User: The target is a bacterial DUF1018 domain-containing protein: MLDHKKLAVIHIVKKELKISEQEYRDTLEKISGVRSAKDLDNSDFQRLMRYFAKSGHYRASREGITFRQRMYIKHLLQDLAWDATHYTNFLKKYYKISETEALSKKEAGKVIESLKHILAGRK
The starting nanobody, numbered sequentially along its chain, is: EVQLVESGGGLVQAGGSLRLSCAASGSNASDHFVGWYRQAPGKQRVVVASIDDLDTPNYSNSVKGRFTISRDNAKNTVYLQMNSLKPEDTAVYYCWLLGDGVRVYWGQGTQVTVSS

Predicted structure:
Amino acid sequence: MLDHKKLAVIHIVKKELKISEQEYRDTLEKISGVRSAKDLDNSDFQRLMRYFAKSGHYRASREGITFRQRMYIKHLLQDLAWDATHYTNFLKKYYKISETEALSKKEAGKVIESLKHILAGRK
Amino acid sequence: EVQLVESGGGLVQAGGSLRLSCAASGSNASDHFVGWYRQAPGKQRVVVASIDDLDTPNYSNSVKGRFTISRDNAKNTVYLQMNSLKPEDTAVYYCWLLGDGVRVYWGQGTQVTVSS
Repeated sequence: MLDHKKLAVIHIVKKELKISEQEYRDTLEKISGVRSAKDLDNSDFQRLMRYFAKSGHYRASREGITFRQRMYIKHLLQDLAWDATHYTNFLKKYYKISETEALSKKEAGKVIESLKHILAGRK
Repeated sequence: EVQLVESGGGLVQAGGSLRLSCAASGSNASDHFVGWYRQAPGKQRVVVASIDDLDTPNYSNSVKGRFTISRDNAKNTVYLQMNSLKPEDTAVYYCWLLGDGVRVYWGQGTQVTVSS
């Protein structure tokens, strides 16, 4: 029913979401009434992709640094006159992280407070 | 306890030079980010220059090319060489050191006055 490209997409997403084989088979049956991706039709494929995107999107986006936090850090670095090398060395020294992209939302909040503290100076 | 003592401020004519010194005690300045703020009358303080624990310097756009931050690890002292001074550089200059736990230590400040 599905072509090889769609079957490959399902396999890739299953692997990226780290879904067990049992959970995967149960999800297929719940959504489509079948237990093999070969037996899906295109409408079942779309429902399955929506389910995976919601699950994967939710996990990935909620644990990482937000766009608002990125912009705030950029603003603080401009006020500190720090270039990328200075900032990277700060992250490595005080947070043991080599790049902004690796920060969680919680860690980014701490970095923001640290940069604000440095910028404020006198304490 | 970390202490910072600034020196080298004073009155200088526009186009002149000054060298500020920041002597640190109670910590090795070479192990820390160290830098300079300045605060002009009636204005908020701003960062001027900093040097990280890997000796990488960094400058605000207003001083880049004119000021040089450096340190002498044997003397535990940080310097700010200020060349081509302008009346706009008139401010109190403060040395700061970023210690463990992102704690900021701060000197008493030294006045720099650049006359026309």
Where do they meet?

Expert: On a mostly helical target surface that includes H86, N89, F90, K93, Y94, H117 and I118, with loops at A81 to D83 and G121 to R122. All structures and outcomes here are computed predictions, and none comes from an assay. Each mutant carries replacements in the binder and is compared with the parent, the best design so far.

User: Would S50I/G99V strengthen the binder's grip?

Expert: No, the predicted grip is far weaker. In the parent, S50 in CDR2 hydrogen-bonds to target H86, and the backbone of G99 in CDR3 to target Y94. The mutant has no reliable pose. Isoleucine lacks serine's hydroxyl and valine restricts the backbone, so either could be responsible.

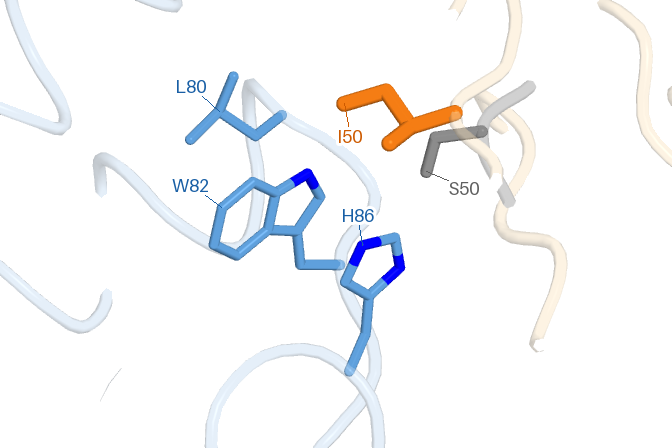
S50I beside target L80, W82 and H86, with the old side chain gray, the new one orange and target residues blue. Each close-up shows one of several predicted models, with close polar atoms joined by dashes; the discussion ignores those that don't recur across predictions.

User: Would I51L/D52T be worth keeping?

Expert: Not especially; predicted binding barely changes, so the parent stays. Either residue at 51 only grazes target H86. T52 still packs on H86 but loses aspartate's hydrogen bond to target N89, suggesting that bond is dispensable here.

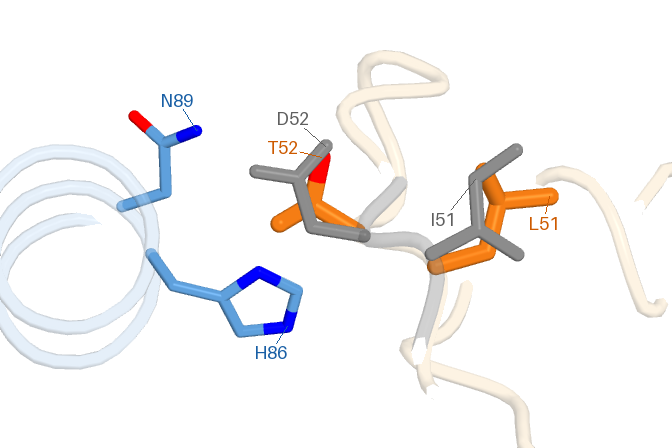
D52T and I51L with target H86 and N89.

User: Does F33L/Y59D bring stronger binding?

Expert: No, modelled binding weakens sharply. F33 in CDR1 packs against target W82, H86, N89, F90, K93 and Y94, while Y59 in CDR2 just brushes target A81. No dependable pose emerges. Leucine may fill this aromatic patch poorly, though Y59D could also contribute.

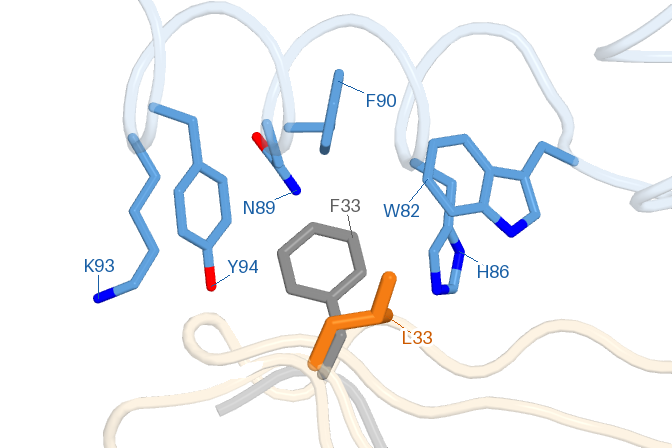
F33L among target W82, H86, N89, F90, K93 and Y94.

User: Can D31L/Y59W out-bind the parent?

Expert: No, it is predicted to fall far short. D31 in CDR1 hydrogen-bonds to target K93 through its backbone, which leucine could also do. Removing a negative charge near that lysine or enlarging residue 59 may hurt, but the pose is too uncertain to tell.

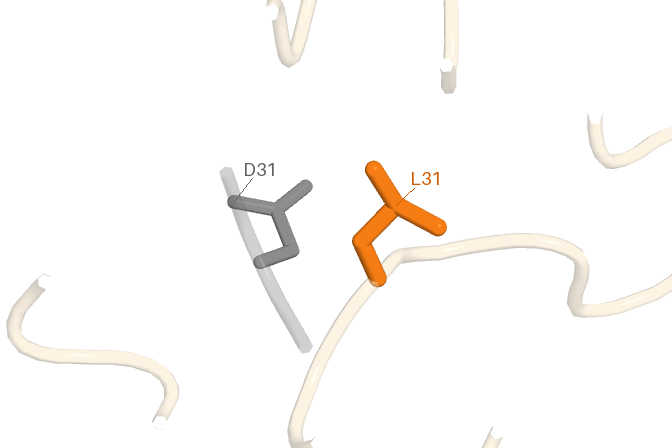
D31L, with no target residue close enough to be drawn.

User: Estimate whether D52L/N58T improves, impairs or maintains binding.

Expert: It likely impairs binding, by prediction. Besides D52's bond to target N89, it puts at risk N58's hydrogen bonds from CDR2 to the backbone of target A81 and D83. The mutant cannot be placed with confidence, but threonine may be too short to reach that loop.

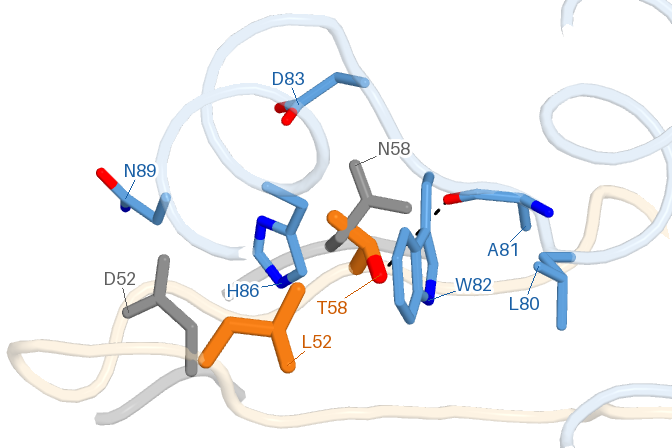
N58T and D52L with target L80, A81, W82, D83, H86 and N89.

User: Quick question: does T56Y/Y59R bind better?

Expert: No, it is expected to bind worse. T56 in CDR2 only skims target T85, H86 and N89, and Y59 skims target A81. With such light contacts before and no trustworthy pose after, the loss is unexplained.

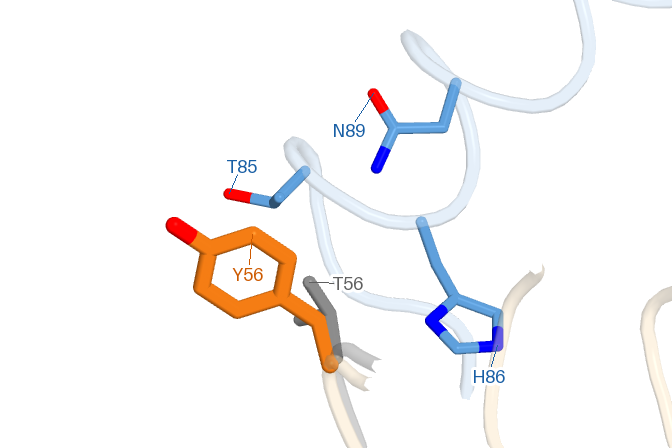
T56Y laid onto the parent's pose, near target T85, H86 and N89.

User: Would H32V/P57T tighten the grip?

Expert: Yes, it strengthens predicted binding and becomes the parent. Old and new residues alike hardly touch the target, 32 lying near its Y94 and 57 near its H86. Elsewhere, binder F33 gains a backbone hydrogen bond to target Y94, and framework Y37 moves one backbone bond from target I118 to R122. Binder D53 loses its salt bridge to target K93. The pair may act indirectly, by resettling CDR1 and CDR2.

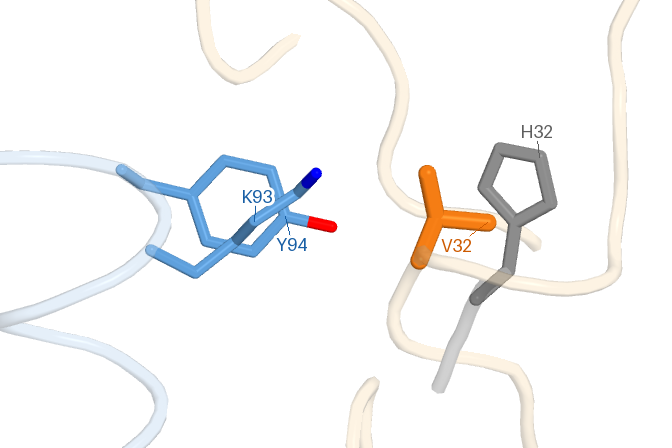
H32V near target K93 and Y94.

User: If D52E/G99E were adopted, would it help?

Expert: No, computed binding declines steeply. D52 packs on target H86 and bonds to N89, while G99 now only grazes target Y94. The mutant finds no convincing pose. Glutamate may be too long at 52, or CDR3 may need glycine's flexibility.

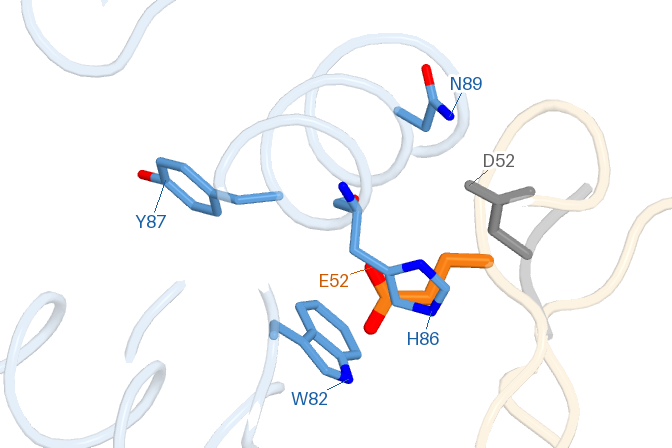
D52E laid onto the parent's pose, with target W82, H86, Y87 and N89.

User: Does D53N/D100E bind more strongly than the parent?

Expert: Yes, stronger binding is predicted, and both replacements carry forward. N53 in CDR2 packs on target K93 as aspartate did, and with the salt bridge already gone, the charge may be unnecessary. Residue 100 in CDR3 has no lasting target contact either way. Binder D52 gains a hydrogen bond to target H86, while Y37 loses its bond to target R122. Neither replacement can be credited alone.

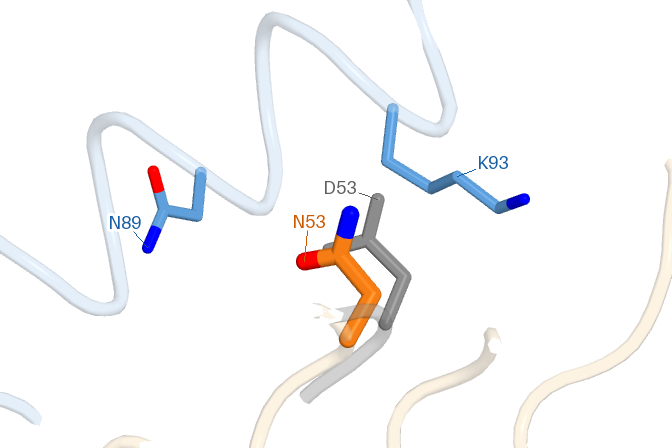
D53N with target N89 and K93.

User: Can D52H/T56S beat this parent?

Expert: No, it falls well short in the predictions. D52 bonds to target H86 and N89, and T56 now packs on target T85 and H86. The new pose is unresolved. Histidine may crowd H86, since the shorter threonine is tolerated at 52, though T56S could matter too.

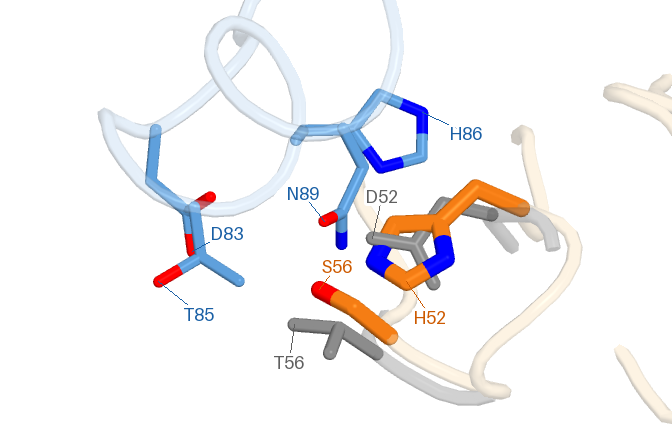
D52H and T56S with target D83, T85, H86 and N89.

User: What is the estimate for F33Y/I51F?

Expert: Binding is likely much impaired, as modelled. Y33 hydrogen-bonds to the backbone of target H86 and F90 but gives up phenylalanine's packing and backbone bond with target Y94. F51, like isoleucine, scarcely meets target H86. Binder D52 and N58 also lose bonds to target H86 and D83, respectively. Accommodating the hydroxyl may shift the binder, although the bulkier F51 could do so too.

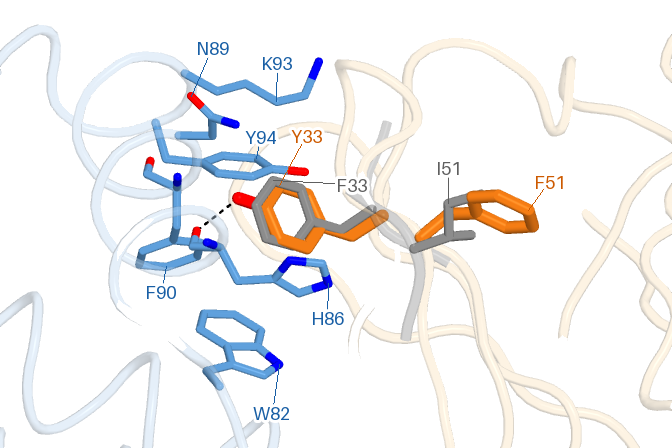
F33Y and I51F with target W82, H86, N89, F90, K93 and Y94.

User: Does F33M/Y59S make it bind better?

Expert: No, predicted binding goes down. M33 keeps most of phenylalanine's contacts but loses target N89, and S59 remains marginal at target A81. A flexible chain may suit this patch less than a flat ring. However, every mutant altering Y59 also fares worse, so the cause stays open.

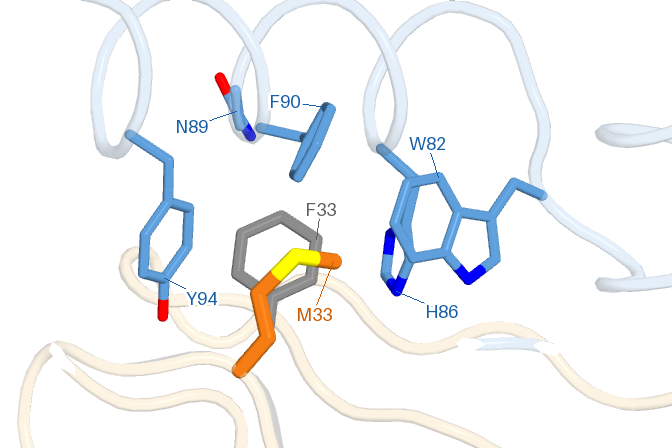
F33M with target W82, H86, N89, F90 and Y94.

User: Would N53W/G99L strengthen the hold?

Expert: No, the modelled hold weakens greatly, with no credible pose. N53 rests on target K93 and G99 lies near target Y94, and both replacements add considerable bulk. Valine, glutamate and leucine at 99 all accompany large losses, hinting that this loop needs glycine.

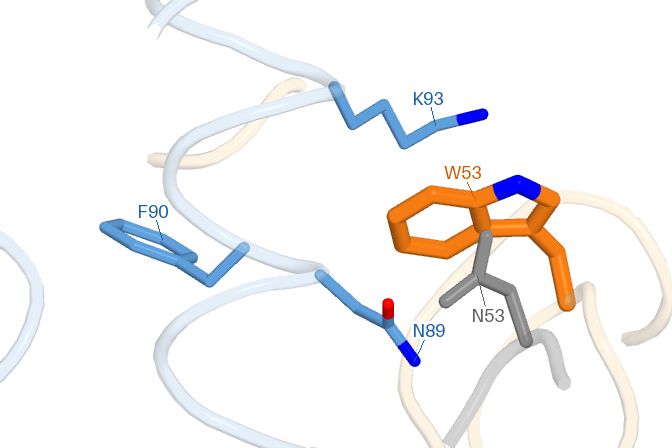
N53W with target N89, F90 and K93.

User: Would D31G/V102A be worth adopting?

Expert: No, expected binding drops heavily. D31 bonds through its backbone to target K93, and V102 in CDR3 packs on target F90, Y94, Y95 and S114. The mutant's placement is uncertain, but alanine could underfill that hydrophobic patch, and glycine could loosen CDR1.

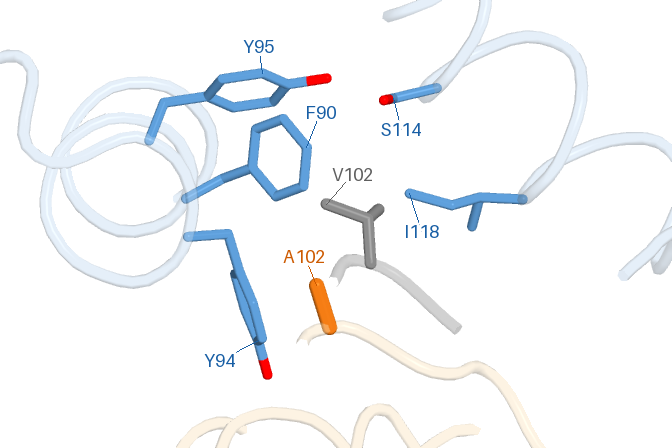
V102A laid onto the parent's pose, with target F90, Y94, Y95, S114 and I118.

User: Does T56N/V104P give stronger binding?

Expert: Yes, predicted binding is stronger, making it the new parent. Both positions actually touch less: N56 keeps target T85 but loses H86, and P104 in CDR3 keeps target H117 but loses I118. Binder D52 also loses its bond to H86. The gains lie in the framework, where R45, G107 and the binder's own Y94 engage target R122. Proline may shape CDR3 to allow this, though its effect is not isolated.

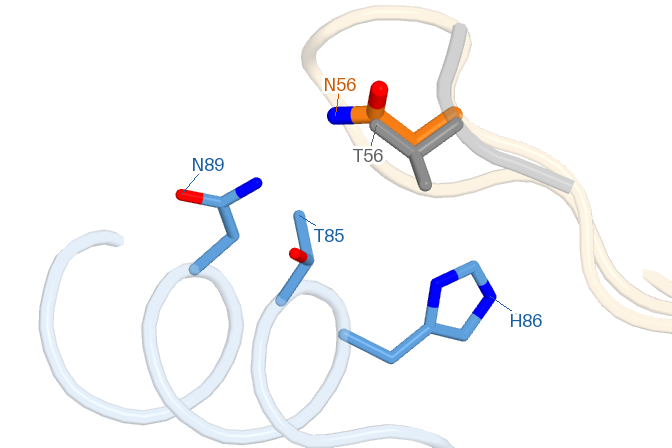
T56N with target T85, H86 and N89.

User: Can V32N/V102P out-bind the parent?

Expert: No, the prediction is a tie, so the parent stays. N32 hydrogen-bonds to target Y94, which valine only brushed. P102 loses target S114 but keeps F90, Y94 and Y95, perhaps because proline offers similar nonpolar bulk. Binder D31 loses a salt bridge to target K93, so gains and losses may cancel.

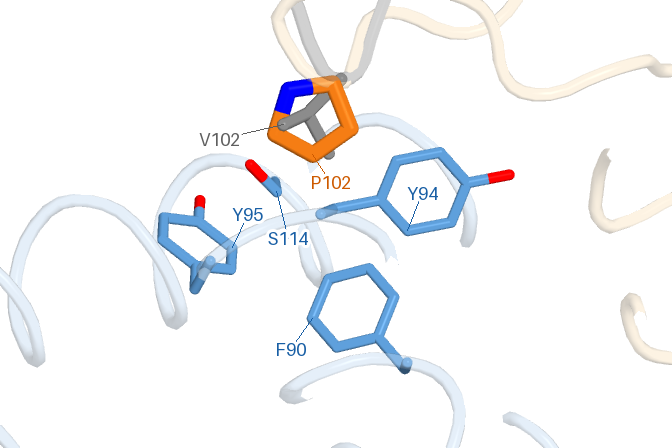
V102P with target F90, Y94, Y95 and S114.

User: Which design is best overall?

Expert: The one carrying H32V/D53N/T56N/P57T/D100E/V104P is predicted to bind far better than the start, with a moderately confident interface. Its sequence is: EVQLVESGGGLVQAGGSLRLSCAASGSNASDVFVGWYRQAPGKQRVVVASIDNLDNTNYSNSVKGRFTISRDNAKNTVYLQMNSLKPEDTAVYYCWLLGEGVRPYWGQGTQVTVSS

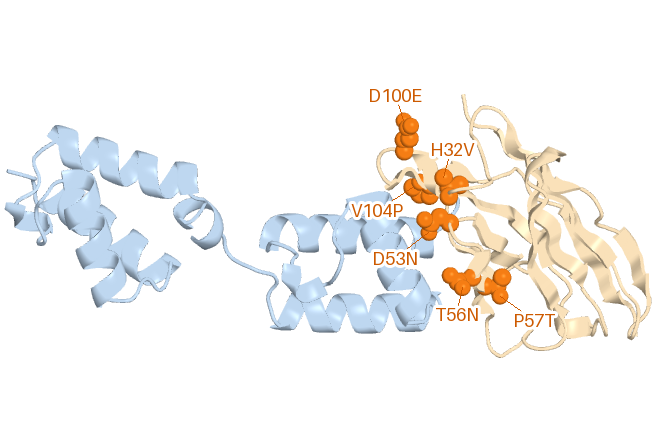
The whole final complex, with the target pale blue, the binder pale orange and side chains that differ from the start as orange spheres.

User: What does this target want from a binder?

Expert: The predictions favor a hydrophobic center: phenylalanine at binder 33 against target W82, H86, F90 and Y94, flanked by L98 and by valine or proline at 102. They favor short polar side chains in CDR2, with S50, D52 and N58 bonding to target H86, N89 and the A81 to D83 loop, and D31 paired with target K93. Framework Y37, R45 and W106 to Q108 hold the target's H117 to R122 stretch.

The gains come from peripheral replacements that leave this center in place. Because replacements come in pairs, the cautions are inferences: avoid replacing F33, D31, Y59 or G99, putting long side chains at 52, adding large rings at 53 or 56, or shrinking 102 to alanine.